Fitting a nanobody to ribosomal protein bS16

The site on small ribosomal subunit protein bS16 is chemically mixed. Hydrophobic side chains from its helices lie among amides, serines and an arginine, so a binder has to cover nonpolar surface while leaving the polar groups with partners or access to water. The binder here is a 126-residue nanobody. All the structures and binding effects that follow are computed, and none has been measured.

Target sequence: MVVIRLARHGRKNFPFYKIVVSDSRFSVKKRFIERIGFFNPFSLVKEKKFNINIDRFQYWINKGAKPSDRTRNLISKFNSIDT

Starting nanobody: EVQLQASGGGLVQAGGSLRLSCAASGRTSGIQAMAWFRQAPGKEREFVTAILTKIGLTSYTDSVKGRFTISRDNAKNTVYLEMNSLKPEDTAVYYCATSSSIDVLFGRGSEYLDYWGQGTQVTVSS

Here is the predicted structure of the unmutated complex.
């Protein structure tokens, strides 16, 4: 099963997350199919905090990929029309 | 309280096209997704497509992929469903709906929807 999930990187106390497409049978740390974005919760620069390649995300959703709970929560946060 | 007004249905021959629209009004600030469902006579209401309001990700049921396109005008709180290459099996009442959750995009169940429109009839003759 193909999933979209967060892979933690960075340092202790300064995590950085890659948004990755992977096979749910394998650890996200070992092999993933594609990186499609990032989330840096400690970025001081707003445009460097979150990014997702919408076209690649859309492609994998069309292929039946399932976002993890953490990925869905992140998407919901940045999908807010809070202008 | 969200009110939904769907329009654009009608009678069309197989292979034809229709464009549905659905305008949301009322307390729209909490909407995260808008969706189209359809119900054919004697069948359960089924997911057709959904779109996330800001990010713009979409999901389609397999039977409409490549033929139907959902889009949204955020300024008007309106979604559209462009239906091309229509088939008799597309005949149904089409309902638009809104959700305060993005989960409808992935789970596709009617249980994720908060408010529903009245529906518009689409009839595709062979």
């Amino acid at each position: 099963m193909v999933v979209i999930r967060l892979a933690r990187h960075g340092r202790k106390n300064f995590p950085f997350y890659k948004i990755v497409v992977s096979d749910s049978r394998f650890s996200v740390k070992k092999r993933f199919i594609e990186r499609i974005g990032f989330f840096n919760p400690f970025s001081l620069v707003k445009e460097k905090k979150f990014n997702i390649n919408i076209d690649r995300f859309q492609y994998w959703i069309n292929k039946g990929a399932k976002p993890s709970d953490r990925t869905r929560n992140l998407i919901s946060k940045f999908n807010s029309i809070d202008t | 309280e969200v009110q939904l007004q769907a329009s654009g249905g009608g009678l069309v021959q197989a292979g034809g096209s229709l464009r549905l629209s659905c305008a949301a009004s009322g307390r729209t600030s909490g909407i995260q997704a808008m969706a189209w469902f359809r119900q054919a006579p004697g069948k359960e209401r089924e997911f057709v497509t959904a779109i996330l309001t800001k990010i713009g990700l979409t999901s389609y049921t397999d039977s409409v992929k490549g033929r139907f396109t959902i889009s949204r005008d955020n300024a008007k709180n309106t979604v559209y469903l462009e239906m091309n290459s229509l088939k008799p099996e597309d005949t149904a009442v089409y309902y638009c709906a809104t959700s305060s959750s993005i989960d409808v995009l992935f789970g596709r169940g009617s249980e994720y929807l908060d408010y529903w429109g009245q529906g518009t009839q689409v009839t595709v003759s062979s």

Numbering is sequential along each chain, with no antibody scheme applied. Target residues are marked as such, and all others belong to the nanobody. Each round edits the template, meaning the best design so far, and is compared with it.

At the start, CDR2 lies across the site, with L52, K54 and I55 against target N79, L57 on target F57 and Q58, and T58 hydrogen-bonded to target Q58. In CDR1, Q32 hydrogen-bonds to target S76, N79 and S80. CDR3 supplies nonpolar contacts through I102 and F106, and a salt bridge from D103 to target R72.

Round 1. I55Y + I102D + F106V gives a far poorer predicted binder, with no reliable docking position. In the template, I55 lies on target I75, F78 and N79, I102 on target R72, I75 and S76, and F106 on target I61, P67 and R72. Enlarging the first, charging the second and shrinking the third could each spoil a nonpolar fit, and their effects cannot be separated.

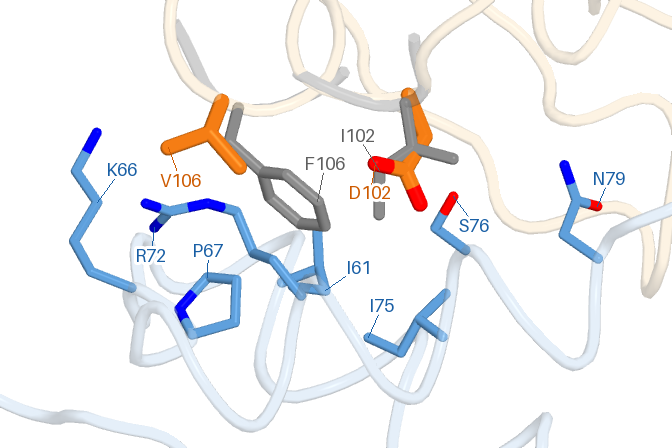
F106V and I102D laid onto the template's pose near target I61, P67, R72 and I75, with old side chains gray, new ones orange and target residues blue. Dashes in these pictures mark polar contacts in a single prediction; the discussion ignores those that don't recur across predictions.

Round 2. With L52P + G56S + F106L, predicted binding is much weaker, and again the complex is unresolved. L52 normally rests on target N79, while G56 only grazes target Q58. Proline and the loss of glycine both restrict the backbone, which may distort CDR2. Leucine at 106 stays hydrophobic but lacks the broad ring that meets target I61 and P67.

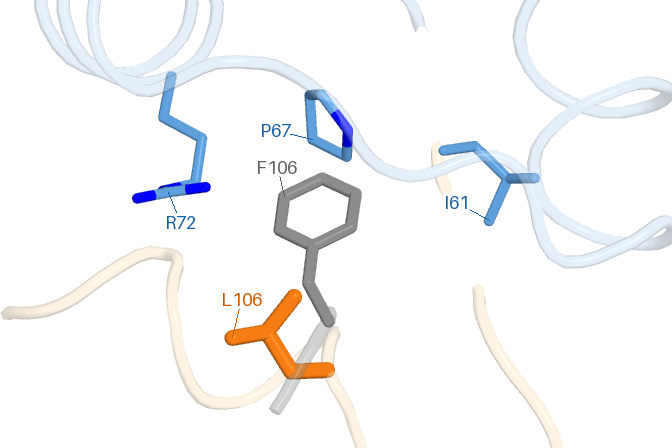
F106L laid onto the template's pose, beside target I61, P67 and R72.

Round 3. T58Y is predicted to improve binding, and the variant becomes the template. This CDR2 position trades its hydrogen bonds to target Q58 for ring packing on target I54. Nearby, L57 gains target I52 and I75, and D62 hydrogen-bonds to target N62, although I55 leaves target I75 and F106 leaves target R72. The added nonpolar coverage plausibly outweighs the lost hydrogen bonds.

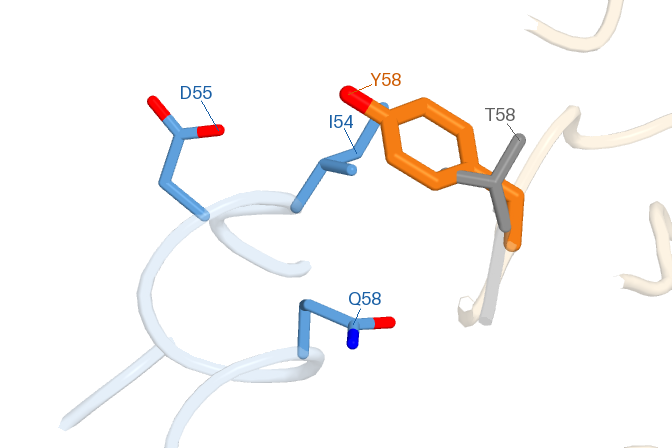
T58Y near target I54, D55 and Q58, with the old binder laid onto the new pose.

Round 4. K54Y leaves predicted binding essentially unchanged and is not kept. Like lysine, tyrosine at this CDR2 position touches target N79 and I81 and makes a backbone hydrogen bond to target N79. It also reaches target S80, to no evident benefit. The backbone bond may matter more here than the side chain or its charge.

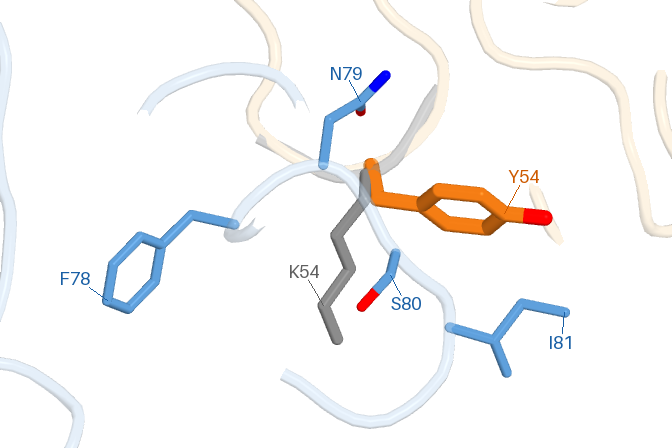
K54Y beside target N79, S80 and I81.

Round 5. S29M + T53A + K54R is predicted to be harmless but no help, so the template stands. Position 29 in CDR1 has no lasting contact either way, and arginine at 54 reproduces the contacts of lysine. A53 gains a backbone hydrogen bond to target N79, while Q32 and I102 lose contacts with target S76. These small changes may simply cancel.

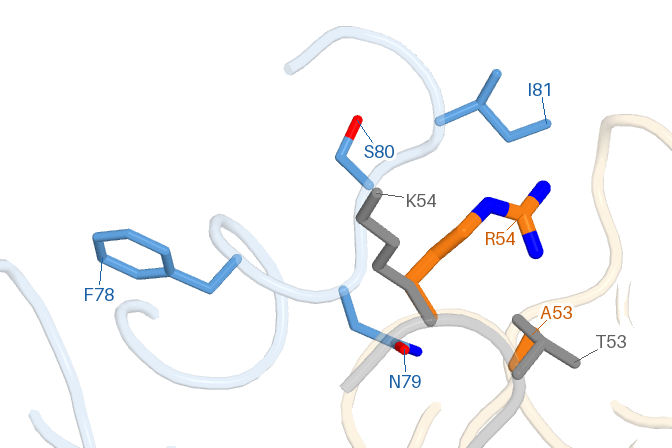
K54R and T53A near target F78, N79, S80 and I81.

Round 6. For L57Q + S59G + F106R, the predicted effect is strongly negative. L57 covers target I52, I54, F57 and I75, of which glutamine keeps only target F57. F106 sits on target F57, I61 and P67, whereas arginine just brushes target I61. Position 59 loses its backbone hydrogen bond to target Q58, and the nanobody shifts. Placing polar groups on hydrophobic surface is the likely cost.

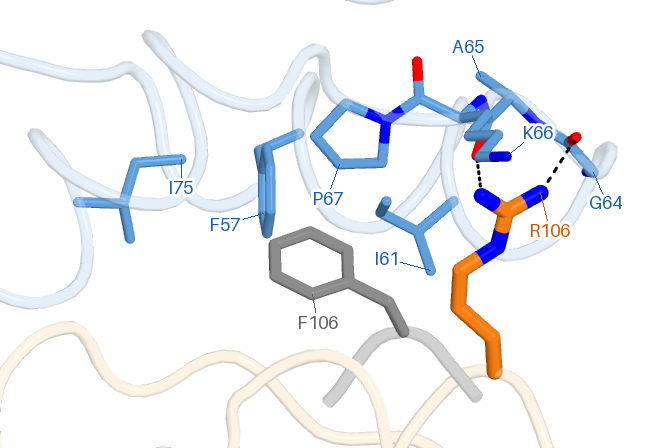
F106R with target F57, I61, P67 and I75.

Round 7. G56V + I102L + F106M is predicted to impair binding severely, leaving no trustworthy pose. All the new side chains are nonpolar, so hydrophobicity alone seems insufficient. Valine may crowd the CDR2 turn by target I54, leucine changes the branching against target R72, I75 and S76, and methionine replaces a rigid ring with a flexible chain. Any of these could be responsible.

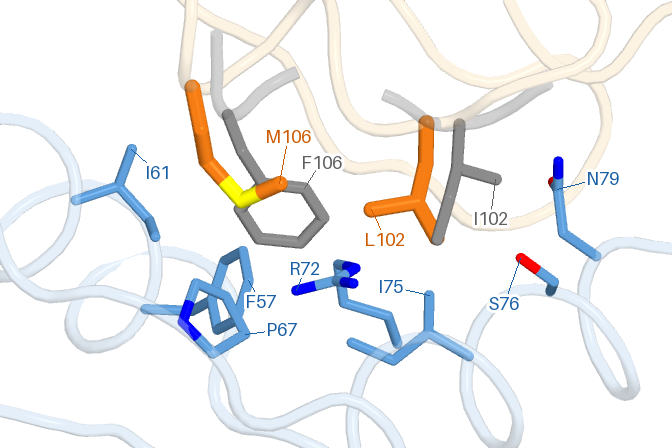
I102L and F106M among target F57, I61, P67, R72 and I75.

Round 8. Q32K + Y58T + F106Y makes a much poorer predicted binder. Lysine keeps the backbone bond to target N79 but drops the hydrogen bonds to target S76 and S80. Threonine undoes round 3, returning to target Q58 while L57 loses target I52 and I75. Tyrosine at 106 retains target I61 and P67 but exchanges target F57 for target R72. The reversal probably contributes, so the added hydroxyl at 106 cannot be blamed by itself.

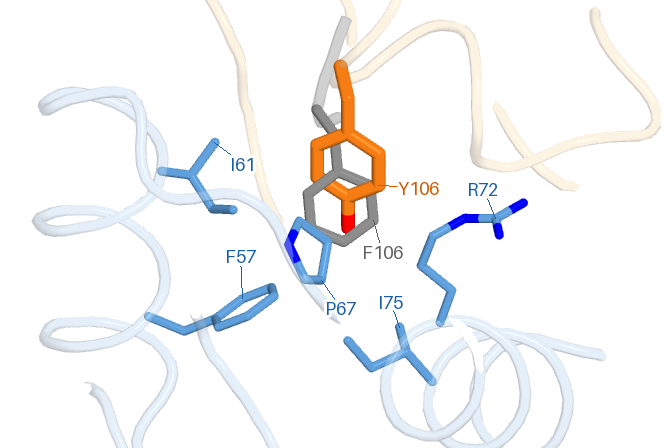
F106Y beside target F57, I61, P67 and R72.

Round 9. L57R weakens predicted binding drastically, and no dependable complex emerges. Here a single edit is responsible. Leucine sits against target I52, I54, F57 and I75, none of which offers a side-chain partner for a charge. Arginine would presumably have to shed water without compensation, which also fits the result with glutamine in round 6.

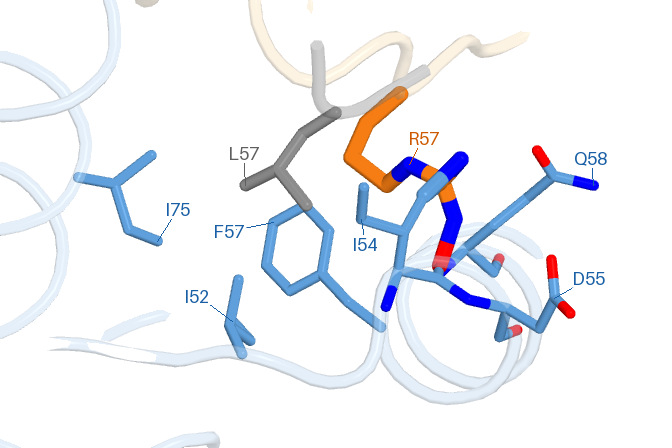
L57R with target I52, I54, F57 and I75.

Round 10. With K54Y + I55L + G107L, predicted binding is stronger, and all three edits enter the template. Positions 54 and 55 keep their backbone bonds to target N79. L55 moves from target F50 and F78 toward target I54, and L107 in CDR3 lightly touches target R72, where glycine had no steady contact. L57 exchanges target I52 and I75 for target Q58 and I61, while Y58 moves from target I54 to a backbone bond with target Q58. Since K54Y alone was neutral, the gain probably involves one or both leucines.

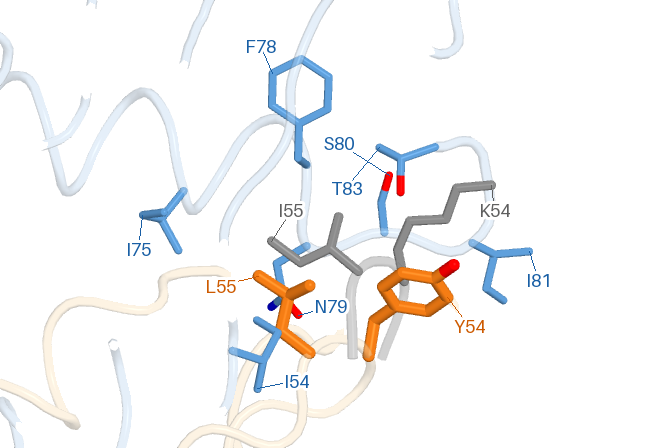
K54Y and I55L near target I54, F78, N79, S80 and I81.

Round 11. Y54E + L55D + L57Y is predicted to be very harmful, and the model cannot place the nanobody with confidence. Adjacent carboxylates now occupy the segment that bonds to target N79, one replacing the leucine on target I54. Tyrosine at 57 would also have to fit where leucine meets target I54, F57, Q58 and I61. Buried charge and excess bulk are both plausible causes.

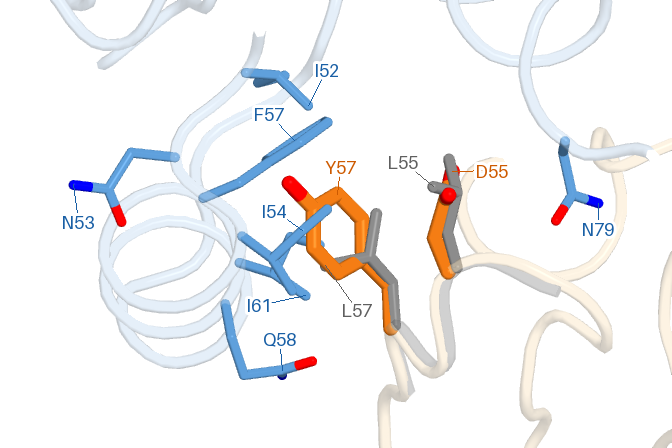
L57Y and L55D laid onto the template's pose, near target I54, F57, Q58 and N79.

Round 12. L52Y has a large negative predicted effect. Tyrosine keeps leucine's contact with target N79 and adds target I75, but the nanobody moves: L55 comes off target I54, and L57 off target Q58 and I61. The larger ring appears to prop CDR2 away from the surface, so a new local contact comes at the neighbors' expense.

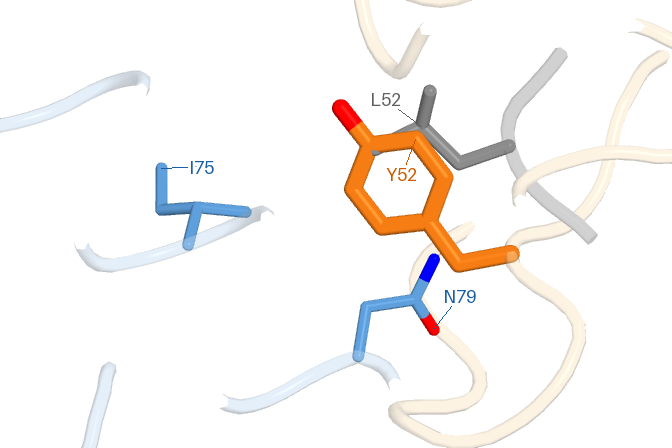
L52Y beside target I75 and N79.

Round 13. L55S + Y58H + L105W yields a far poorer predicted binder. Serine adds a hydrogen bond to target N79 but gives up target I54, and histidine loses tyrosine's hold on target Q58. In CDR3, L105 only skims target I61, whereas tryptophan spreads over target I52, I54 and I75. The pose changes, taking L57 off target F57 and Q32 off target S76. Tryptophan may be competing for the surface that CDR2 uses.

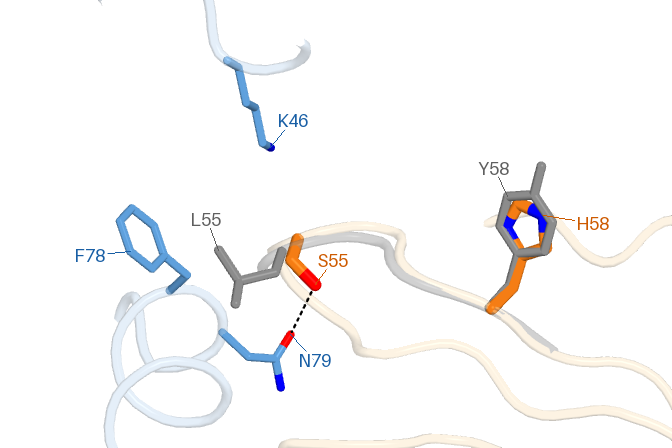
L55S and Y58H with target K46, F78 and N79, the old binder laid onto the new pose.

Round 14. L57I + I102V + L113I is predicted to be helpful, and this variant takes over as the template. I57 keeps target I54 and F57 while releasing target Q58 and I61. The smaller V102 stays on target R72 and S76 but vacates target I75, which L55 now reaches. L107 settles on target R72, and Q32 gains a hydrogen bond to target N79. Position 113 in CDR3 remains away from the target. The loops seem to fit together better, though no edit can be credited individually.

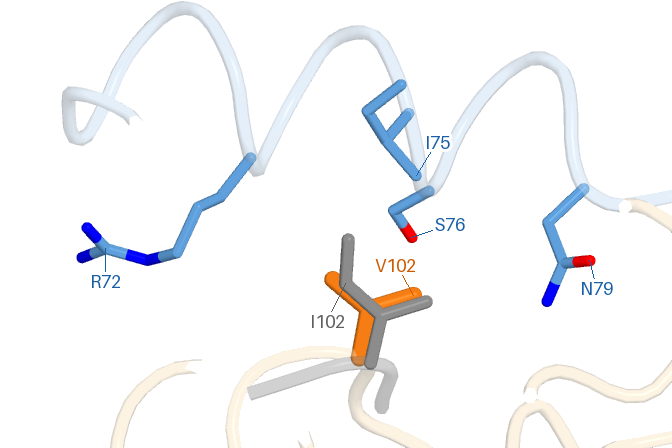
I102V near target R72, I75, S76 and N79.

Round 15. Q32H + Y54Q + L107R impairs predicted binding. Histidine touches target S80 but loses glutamine's side-chain hydrogen bonds to target S76 and N79. Glutamine at 54 stays on target N79 without reaching target S80 or I81. At 107, arginine replaces packing on target R72 with a positive charge close to it, so repulsion probably adds to the lost contacts.

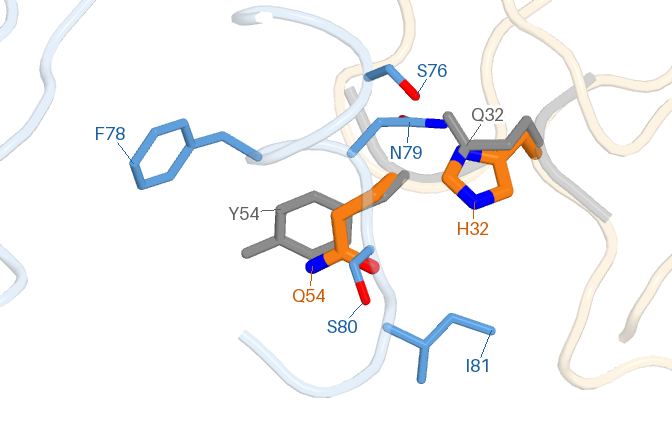
Y54Q and Q32H beside target S76, N79, S80 and I81.

Round 16. Predicted binding is far weaker for L52F + S59Y + F106N, whose position on the target is uncertain. F106 now spans target F57, I61, P67, R72 and I75, a surface that a small amide is unlikely to cover. Phenylalanine at 52 may crowd the loop as tyrosine seemed to, and Y59 adds bulk where serine just reaches target I61.

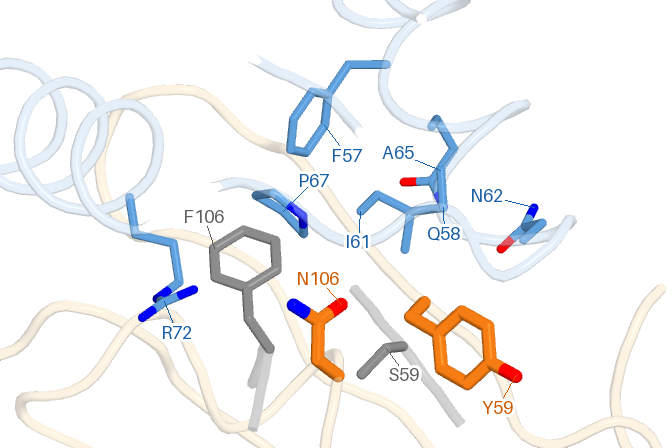
F106N and S59Y with target F57, Q58, I61, P67 and R72.

Round 17. Q32K + Y54R + D103E gives a poorer predicted binder. Glutamate preserves the salt bridge and packing with target R72, although neighboring V102 loses that residue. K32 still bonds to target S76 but holds target N79 only through the backbone, and R54 gives up target S80 and I81. Arginine at 54 was tolerated in round 5, so suspicion falls more on the other edits.

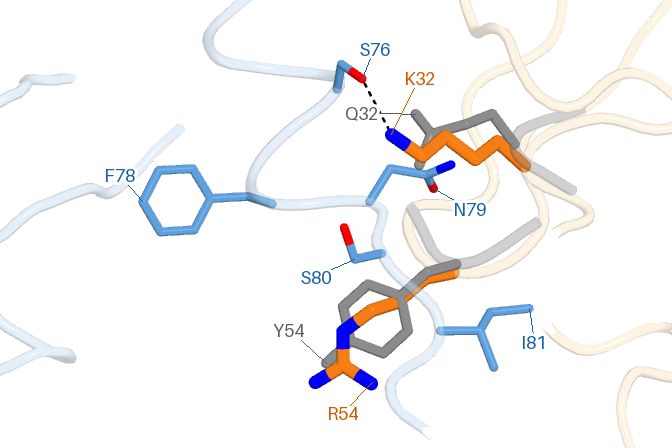
Y54R and Q32K near target S76, N79, S80 and I81.

Round 18. E111R is predicted to be neutral and is not carried forward. Neither side chain at this CDR3 position makes a steady contact with the target. In contrast to the arginine at 57, this one lies outside the interface, which probably explains why even a charge reversal is tolerated.

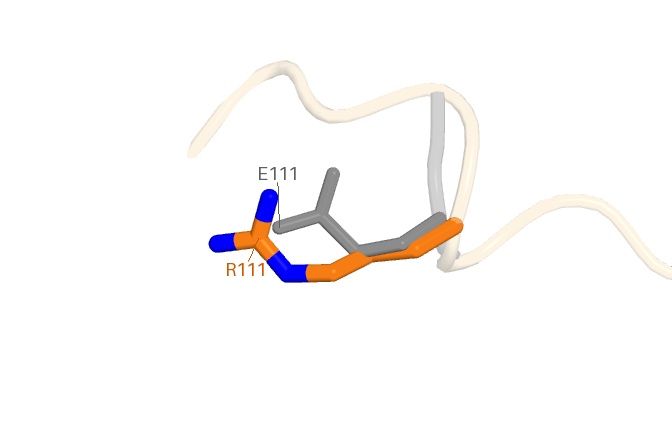
E111R, with no target residue close enough to be drawn.

Round 19. For Q32K + Y58T + V102I, the predicted effect is negative. Lysine loses the side-chain hydrogen bonds to target S76 and N79, and threonine trades packing on target Q58 for a hydrogen bond. I102 reaches target I75 and N79, but L55 loses target I75. This mirrors round 14 and suggests that positions 55 and 102 compete for the same spot.

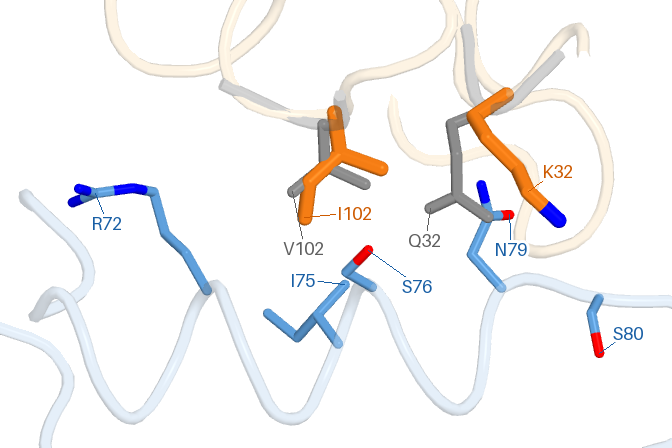
V102I and Q32K with target R72, I75, S76, N79 and S80.

The best design is the template from round 14, which carries K54Y + I55L + L57I + T58Y + I102V + G107L + L113I. It is a far better predicted binder than the starting nanobody, and its interface is modelled with confidence.

Final nanobody: EVQLQASGGGLVQAGGSLRLSCAASGRTSGIQAMAWFRQAPGKEREFVTAILTYLGIYSYTDSVKGRFTISRDNAKNTVYLEMNSLKPEDTAVYYCATSSSVDVLFLRGSEYIDYWGQGTQVTVSS

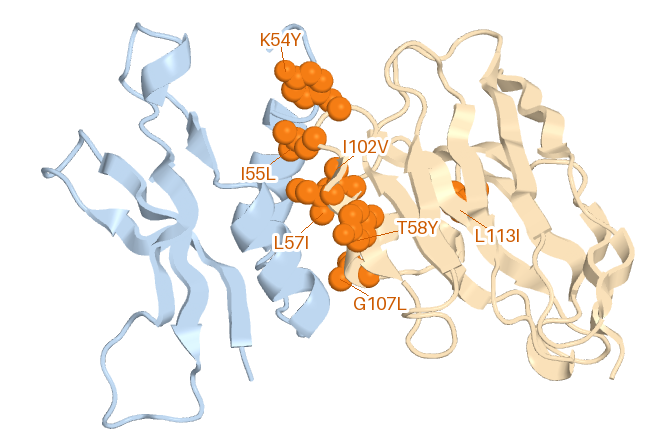
The whole final complex, with the target pale blue, the binder pale orange and side chains that differ from the start as orange spheres.

The predictions favor closely fitted nonpolar side chains on the target's helices: leucine at 55, isoleucine or leucine at 57 against target I54 and F57, and tyrosine over threonine at 58. They also favor phenylalanine at 106, over target F57, I61 and P67. Every variant lacking it is a much poorer predicted binder, although each carries other edits too. Around target R72, the preferred arrangement is an acid at 103, with a compact valine at 102 and leucine at 107.

At the polar end, the predictions favor backbone hydrogen bonds from 54 and 55 to target N79, leucine at 52, and glutamine at 32 bridging target S76 and N79, though replacements at 32 are never tested alone. Position 54 accepts either lysine or tyrosine. The things to avoid are charged or polar groups on the hydrophobic patch, especially at 57, an aromatic ring at 52, and probably a positive charge beside target R72. Added bulk is predicted to pay only when the neighboring residues can stay seated on the target.